Biochemist: How does a small helical binder grip a site that mixes exposed hydrophobic side chains with charges of both signs? The target is C1QL from Pteriomorphia, possibly just one domain of it.

The target sequence is MQKGHKTPIYKDIERVNIAVKHGIKANSPFRKARLLMPSNNAFAEGVIAFYAYMSKSELNPGAHHTLIYDVTKTNAGHGYKEATGIFTAPTEGIYVFIWVTRIWTDAHSTKLMINTDIYGATFIRASVANDNSVSGTVVAYVRKGDSIFMRTHSIFAGNGNIESNYLGPTSFSGWLLQ

The starting minibinder is MRLPADEYARRKLEQALESPEFAGFDPEADETDEAVDSDTPLGRRTRRARALYEEALREYRAQ

Co-folded model of the target and the binder:
Amino acid sequence: MQKGHKTPIYKDIERVNIAVKHGIKANSPFRKARLLMPSNNAFAEGVIAFYAYMSKSELNPGAHHTLIYDVTKTNAGHGYKEATGIFTAPTEGIYVFIWVTRIWTDAHSTKLMINTDIYGATFIRASVANDNSVSGTVVAYVRKGDSIFMRTHSIFAGNGNIESNYLGPTSFSGWLLQ
Amino acid sequence: MRLPADEYARRKLEQALESPEFAGFDPEADETDEAVDSDTPLGRRTRRARALYEEALREYRAQ
């Protein structure tokens, strides 16, 4: 997916522009596709989606520990709070949630929570001085105001770090399907 | 070859769970936050099991 906010550079955006600059009005029955606006734009009505990740590794987290993904890259609908790691559903519907947990050495078990109930889980091991990644997916009916978040297992804290860096972030995302 | 710390601690917990106070308890069961935090036999056993697992991890690390 394009992000490219580091170097503005760019170029833009010309492709669609070709049609825009050379002929805003279409003389054919086909209309130009609407340009998708990426940020919290008024034209993204109805879109609810978030993507967040950890800016750095979390060192040897304990049991029953809420994971906080402190960098937010997408937050249409403003349901995700990076300070707490909690997505609060702005509207009810069927949602998809996806997470990626990368670890350095040993093992961790994580749960996807909706309010106080467990909806999904992943478990992963890595050998000494090695890393590994696992991804989980949950599709669930969610009510307005429900809290969705990730935490470690209530008994098996695991051992080692939950790893996150430029080679591969530990992340949490979701979107309203309908 | 030495077991990873998590696996060592799980095995130590399994031994501890053989005592009668844990009869019928399953540490692999999915527990809701409400059950884990409750003042019930299940909640107390869950928190005790967590403490035993964590102690085994500390023992492993001290070796």

Structural biologist: It must cover the target's Ile155 and Phe156 while accommodating Asp106, Lys111, Arg125 and Arg151. All structures and binding changes here are computed from modelled interfaces, not measured. Each trial is compared with the reference, the best design so far.

Biochemist: What happens with D6N and F25W on the starting binder?

Structural biologist: Predicted affinity falls sharply. Binder Asp6 forms a salt bridge with target Arg125, and binder Phe25 rests against target Ile155. The variant has no reliable pose, so lost charge and added bulk both remain suspects.

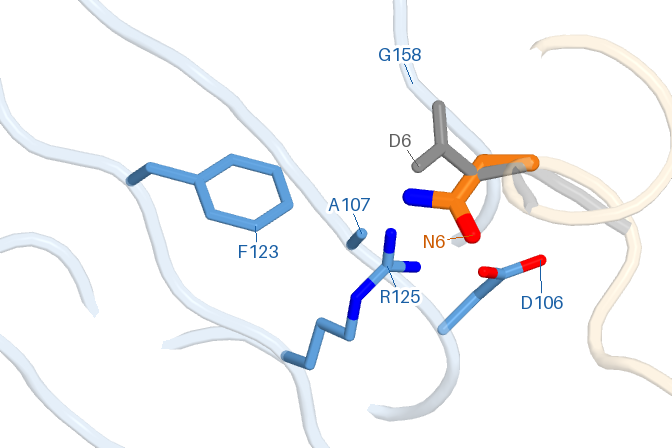
D6N, overlaid on the earlier pose near target Asp106 and Arg125, with the old side chain gray, the new one orange and target residues blue. Only one of the repeated predictions is pictured each time, with dashes for its possible hydrogen bonds; some don't hold up in repeat predictions, and the text doesn't count them.

Biochemist: And Q15E with L57M?

Structural biologist: The pair scores above the start and becomes the reference. Neither residue at position 15 makes steady target contact. In helix 3, Leu57 only grazes target Asn159, whereas flexible Met57 settles against it. Binder Glu28 also replaces Asp30 as the partner of target Lys111, so the credit is hard to assign.

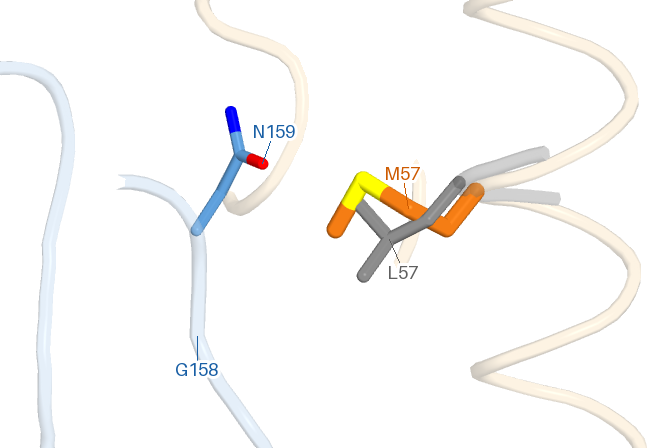
L57M beside target Gly158 and Asn159.

Biochemist: What about A5K with E28D?

Structural biologist: They are predicted to destabilize the complex greatly. In the reference, the binder's Ala5 backbone hydrogen-bonds to target Asp106, and its loop residue Glu28 reaches target Lys111 and His153. Lysine might crowd, or aspartate fall short, but no dependable pose emerges to tell us.

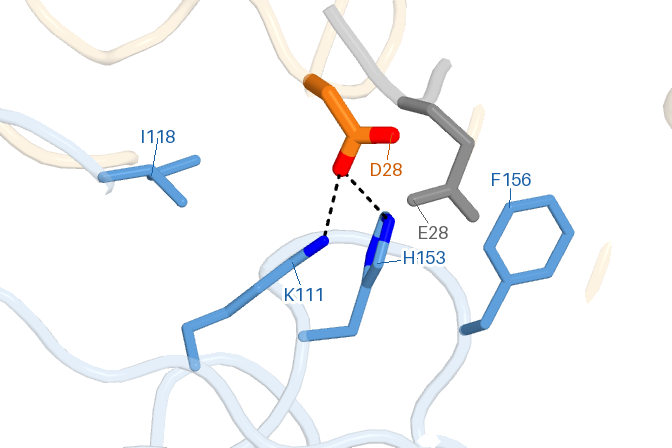
E28D near target Lys111 and His153.

Biochemist: What does R10Q do?

Structural biologist: It scores far below the reference. Arg10, in helix 1, lies against target Phe123 and Phe156, despite the like charge of target Arg125 nearby. The variant's placement is uncertain, but I infer that arginine's long chain and flat end suit those rings better than glutamine does.

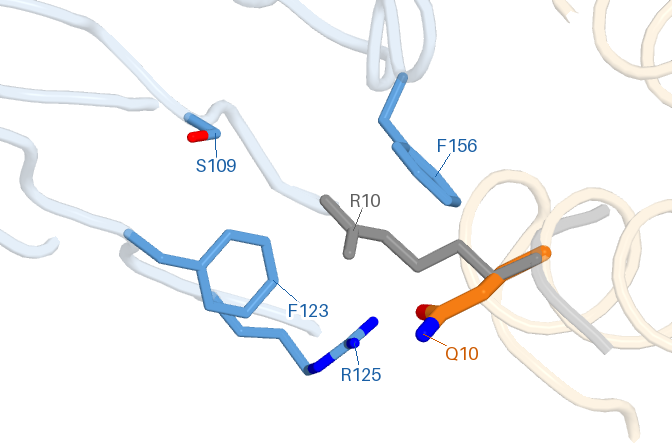
R10Q among target Phe123, Arg125 and Phe156.

Biochemist: And E7I, also in helix 1?

Structural biologist: Predicted affinity rises, and Ile7 joins the reference. Glu7 hardly reaches target Arg125, while isoleucine nestles against it, plausibly because arginine offers a hydrocarbon surface as well as a charge. Binder Asp30 also regains target Lys111, and Glu28 returns to target Phe156.

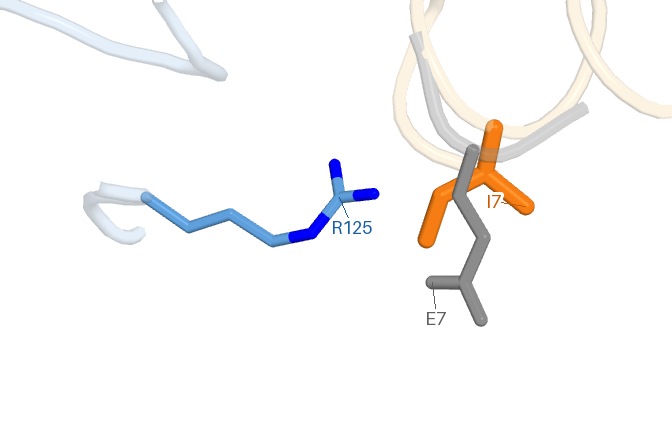
E7I beside target Arg125.

Biochemist: Next door, what about D6A?

Structural biologist: Predicted affinity drops steeply, with no trustworthy pose. Besides pairing with target Arg125, Asp6 touches target Ala107 and makes a backbone hydrogen bond to target Asp106. Both alanine and the earlier asparagine remove the charge, suggesting that the salt bridge outweighs repulsion from Asp106.

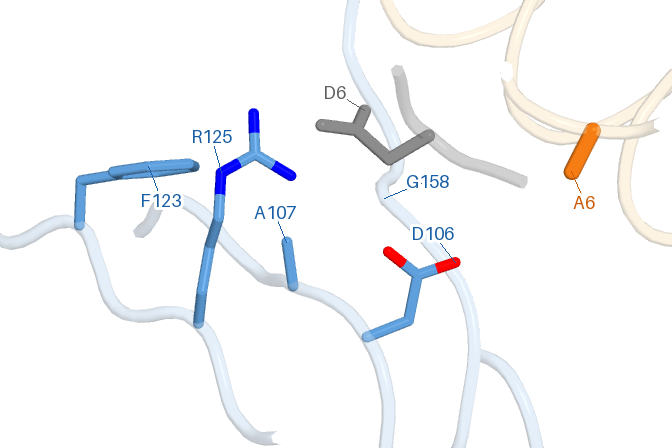
D6A, overlaid on the earlier pose near target Asp106, Ala107 and Arg125.

Biochemist: How do A5K and E34L fare together?

Structural biologist: They score far below the reference. Binder Ala5 sits against target Asp106 and Asn159, and Glu34, in helix 2, against target Thr116. The model cannot place this variant confidently. Lys5 has now appeared in two steep drops, though never alone.

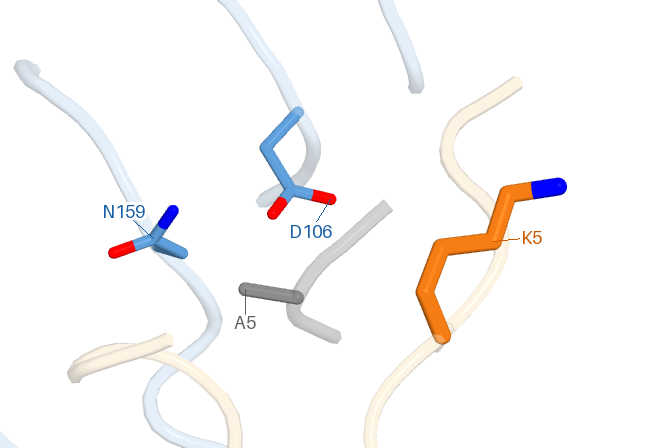
A5K, overlaid on the earlier pose beside target Asp106 and Asn159.

Biochemist: And A5Q with L13M?

Structural biologist: These are predicted to destabilize the complex strongly. Binder Met13 touches target Phe156, as Leu13 does. Gln5 hydrogen-bonds to target Asn159, but the backbone bonds from binder positions 5 and 6 to target Asp106 disappear. Helix 1 may be displaced, though either change could contribute.

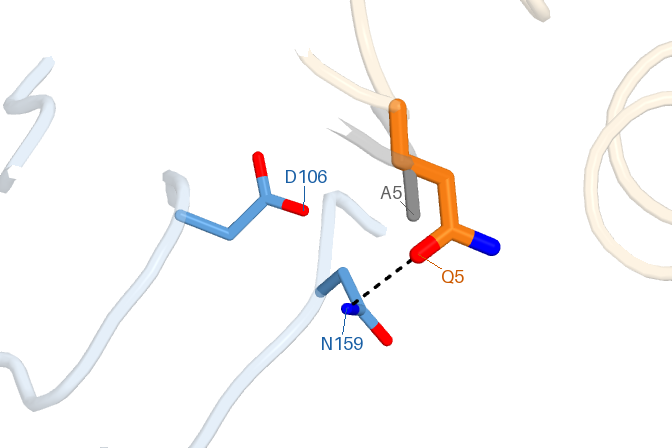
A5Q near target Asp106 and Asn159.

Biochemist: What about A5S alone?

Structural biologist: Predicted affinity falls a long way. Ser5 hydrogen-bonds to target Asp106 but gives up alanine's contact with target Asn159, and binder Asp6 loses its backbone bond. Lysine, glutamine and serine are all larger and more polar than alanine, so this spot probably needs something small and nonpolar.

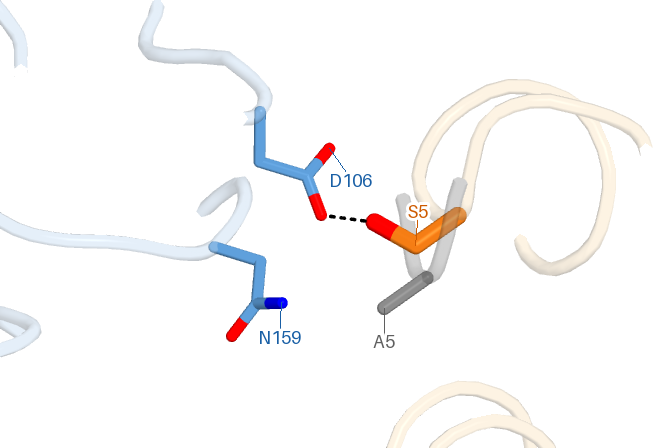
A5S beside target Asp106 and Asn159.

Biochemist: In helix 2, what do D30Y and E31R do?

Structural biologist: They score well below the reference, by a large margin. Binder Asp30 pairs with target Lys111 and Arg151, and Glu31 makes a backbone hydrogen bond to Arg151. No pose is convincing, but removing acids and adding a positive charge plausibly clashes with this basic patch.

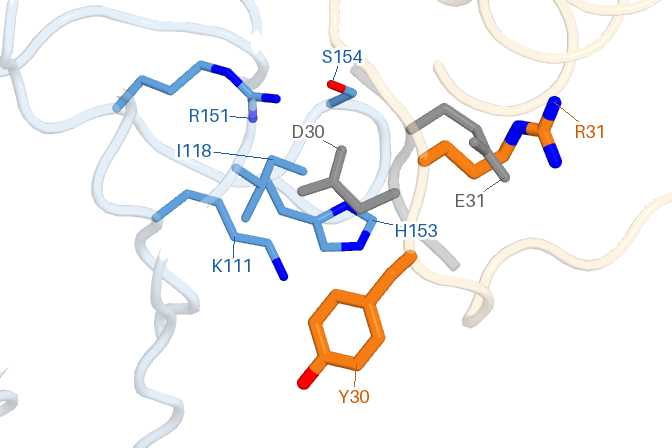
D30Y and E31R, overlaid on the earlier pose near target Lys111 and Arg151.

Biochemist: And R61E, at the end of helix 3?

Structural biologist: Predicted affinity falls. Binder Arg61 hydrogen-bonds to target Asn60 and Asn159, whereas glutamate only brushes them. It is shorter and cannot donate hydrogen bonds, which may explain the loss.

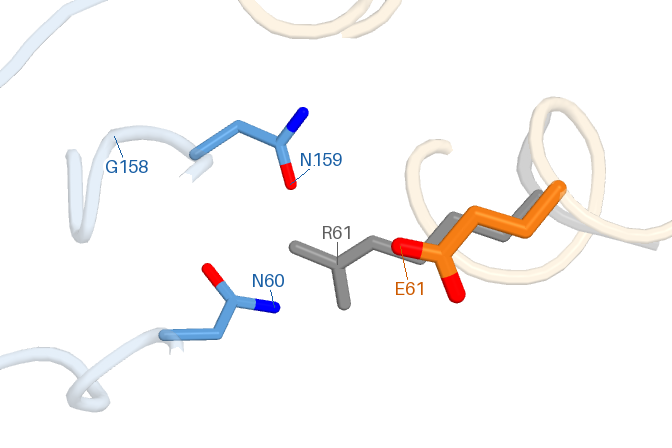
R61E near target Asn60 and Asn159.

Biochemist: What about P27M with A49L?

Structural biologist: The pair is predicted to destabilize the complex severely. The binder's loop residue Pro27 touches target Phe156, and its Ala49 touches target Ile155. Larger side chains might overfill this region, and losing proline might loosen the loop, but the pose is too uncertain to say.

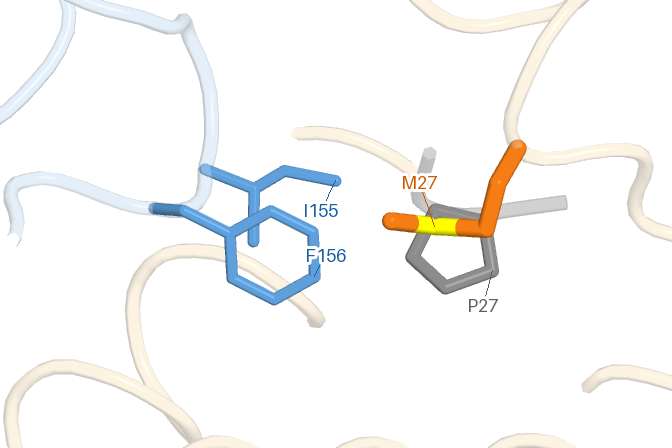
P27M, overlaid on the earlier pose beside target Ile155 and Phe156.

Biochemist: How does R61Y do?

Structural biologist: It scores far below the reference. Tyr61 hydrogen-bonds to target Asp106 and Asn159, but arginine's bond to target Asn60 goes, as does binder Ala5's contact with Asn159. Both replacements at 61 lose the Asn60 bond and the positive charge, though the contacts hardly explain so large a drop.

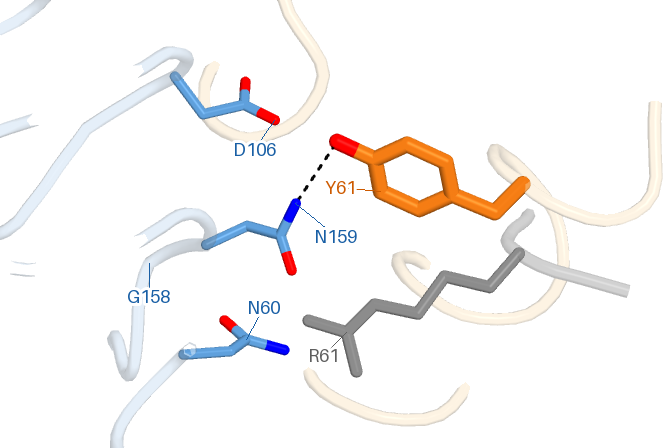
R61Y among target Asn60, Asp106 and Asn159.

Biochemist: And Y53A together with R61Y?

Structural biologist: Predicted affinity plunges, and no credible pose remains. Binder Tyr53 covers target Ile155, Phe156 and Ala157 and hydrogen-bonds to the Gly158 backbone. Alanine could not do all that, but R61Y is costly by itself, so the share due to Y53A is unknown.

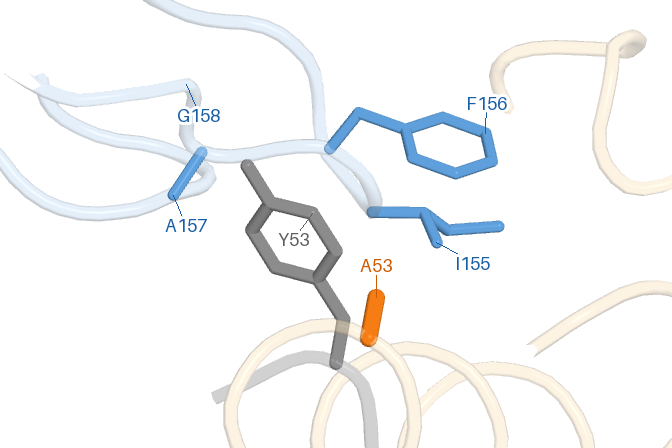
Y53A near target Ile155, Phe156, Ala157 and Gly158.

Biochemist: What happens with E28V and R50F?

Structural biologist: They score far below the reference, with no settled pose. Binder Glu28 lies against target Phe156. Binder Arg50, in helix 3, touches target Ala63 and Ile155 and hydrogen-bonds to the Ser154 backbone. Phenylalanine cannot make that bond, although valine may also be responsible.

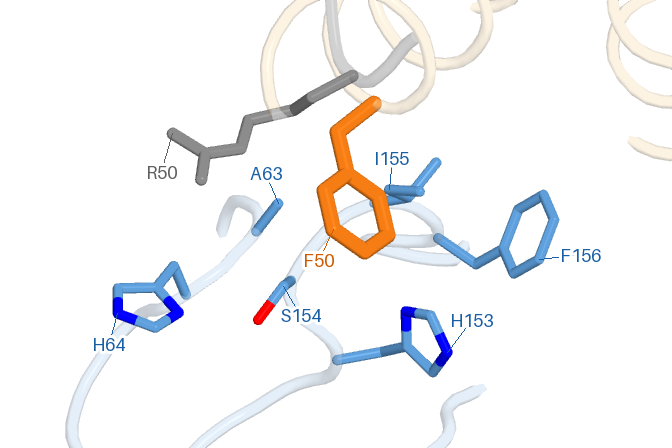
R50F, overlaid on the earlier pose near target Ala63, Ser154 and Ile155.

Biochemist: And F25H with R50Y?

Structural biologist: Strong destabilization of the complex is predicted, again without a reliable pose. Binder Phe25 and Arg50 both contact target Ile155. Histidine is a more polar partner for it, and a rigid ring at 50 may fit poorly, but neither change is isolated.

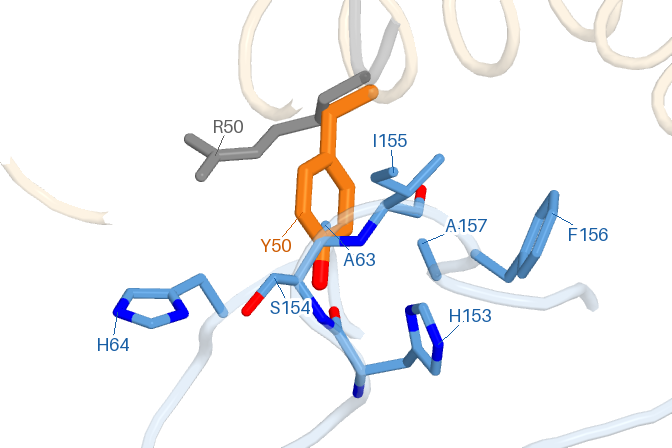
R50Y, overlaid on the earlier pose near target Ala63, Ser154 and Ile155.

Biochemist: What about E34L with T46V?

Structural biologist: Predicted affinity rises sharply, and both enter the reference. Binder Leu34 meets target Ile118, where Glu34 touches Thr116. Binder Val46 keeps threonine's contact with target Ile155, with a methyl replacing the hydroxyl. Binder Asp33 also gains hydrogen bonds to target Ser154, while Asp30 loses its bridge to target Arg151. Better hydrophobic matching is a plausible cause, though the changes cannot be separated. The result also points to Lys5 as the problem in the earlier pairing with Leu34.

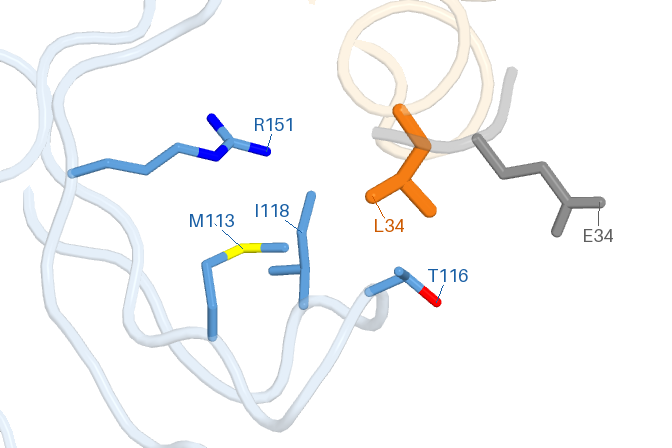
E34L near target Thr116 and Ile118, with the old binder overlaid on the new pose.

Biochemist: Which design is best overall?

Structural biologist: That one, carrying E7I, Q15E, E34L, T46V and L57M. It scores far above the start, with a confidently predicted interface.

Its sequence is MRLPADIYARRKLEEALESPEFAGFDPEADETDLAVDSDTPLGRRVRRARALYEEAMREYRAQ

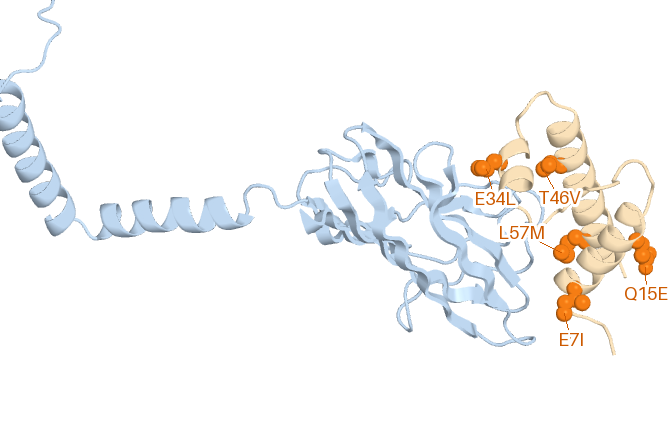
The final complex, with the target pale blue, the binder pale orange and side chains that differ from the start as orange spheres.

Biochemist: So what does this target want from a binder?

Structural biologist: The predictions favor nonpolar contacts framed by well-placed charges. Single changes give the clearest support: small Ala5 by target Asp106, acidic Asp6 and hydrophobic Ile7 at target Arg125, Arg10 against the target's phenylalanines, and Arg61 reaching target Asn159.

With less direct evidence, they favor binder Leu13, Phe25, Pro27, Val46, Arg50 and Tyr53 around target Ile155 and Phe156, Leu34 on target Ile118, and Met57 on target Asn159. The binder's acidic Asp30 and Asp33 pair with target Lys111 and Arg151.

They argue against larger or polar residues at binder position 5, neutralizing position 6, and replacing the arginines at 10 and 61. More tentatively, avoid aromatic rings at 50 and stripping the acids from 30 and 31.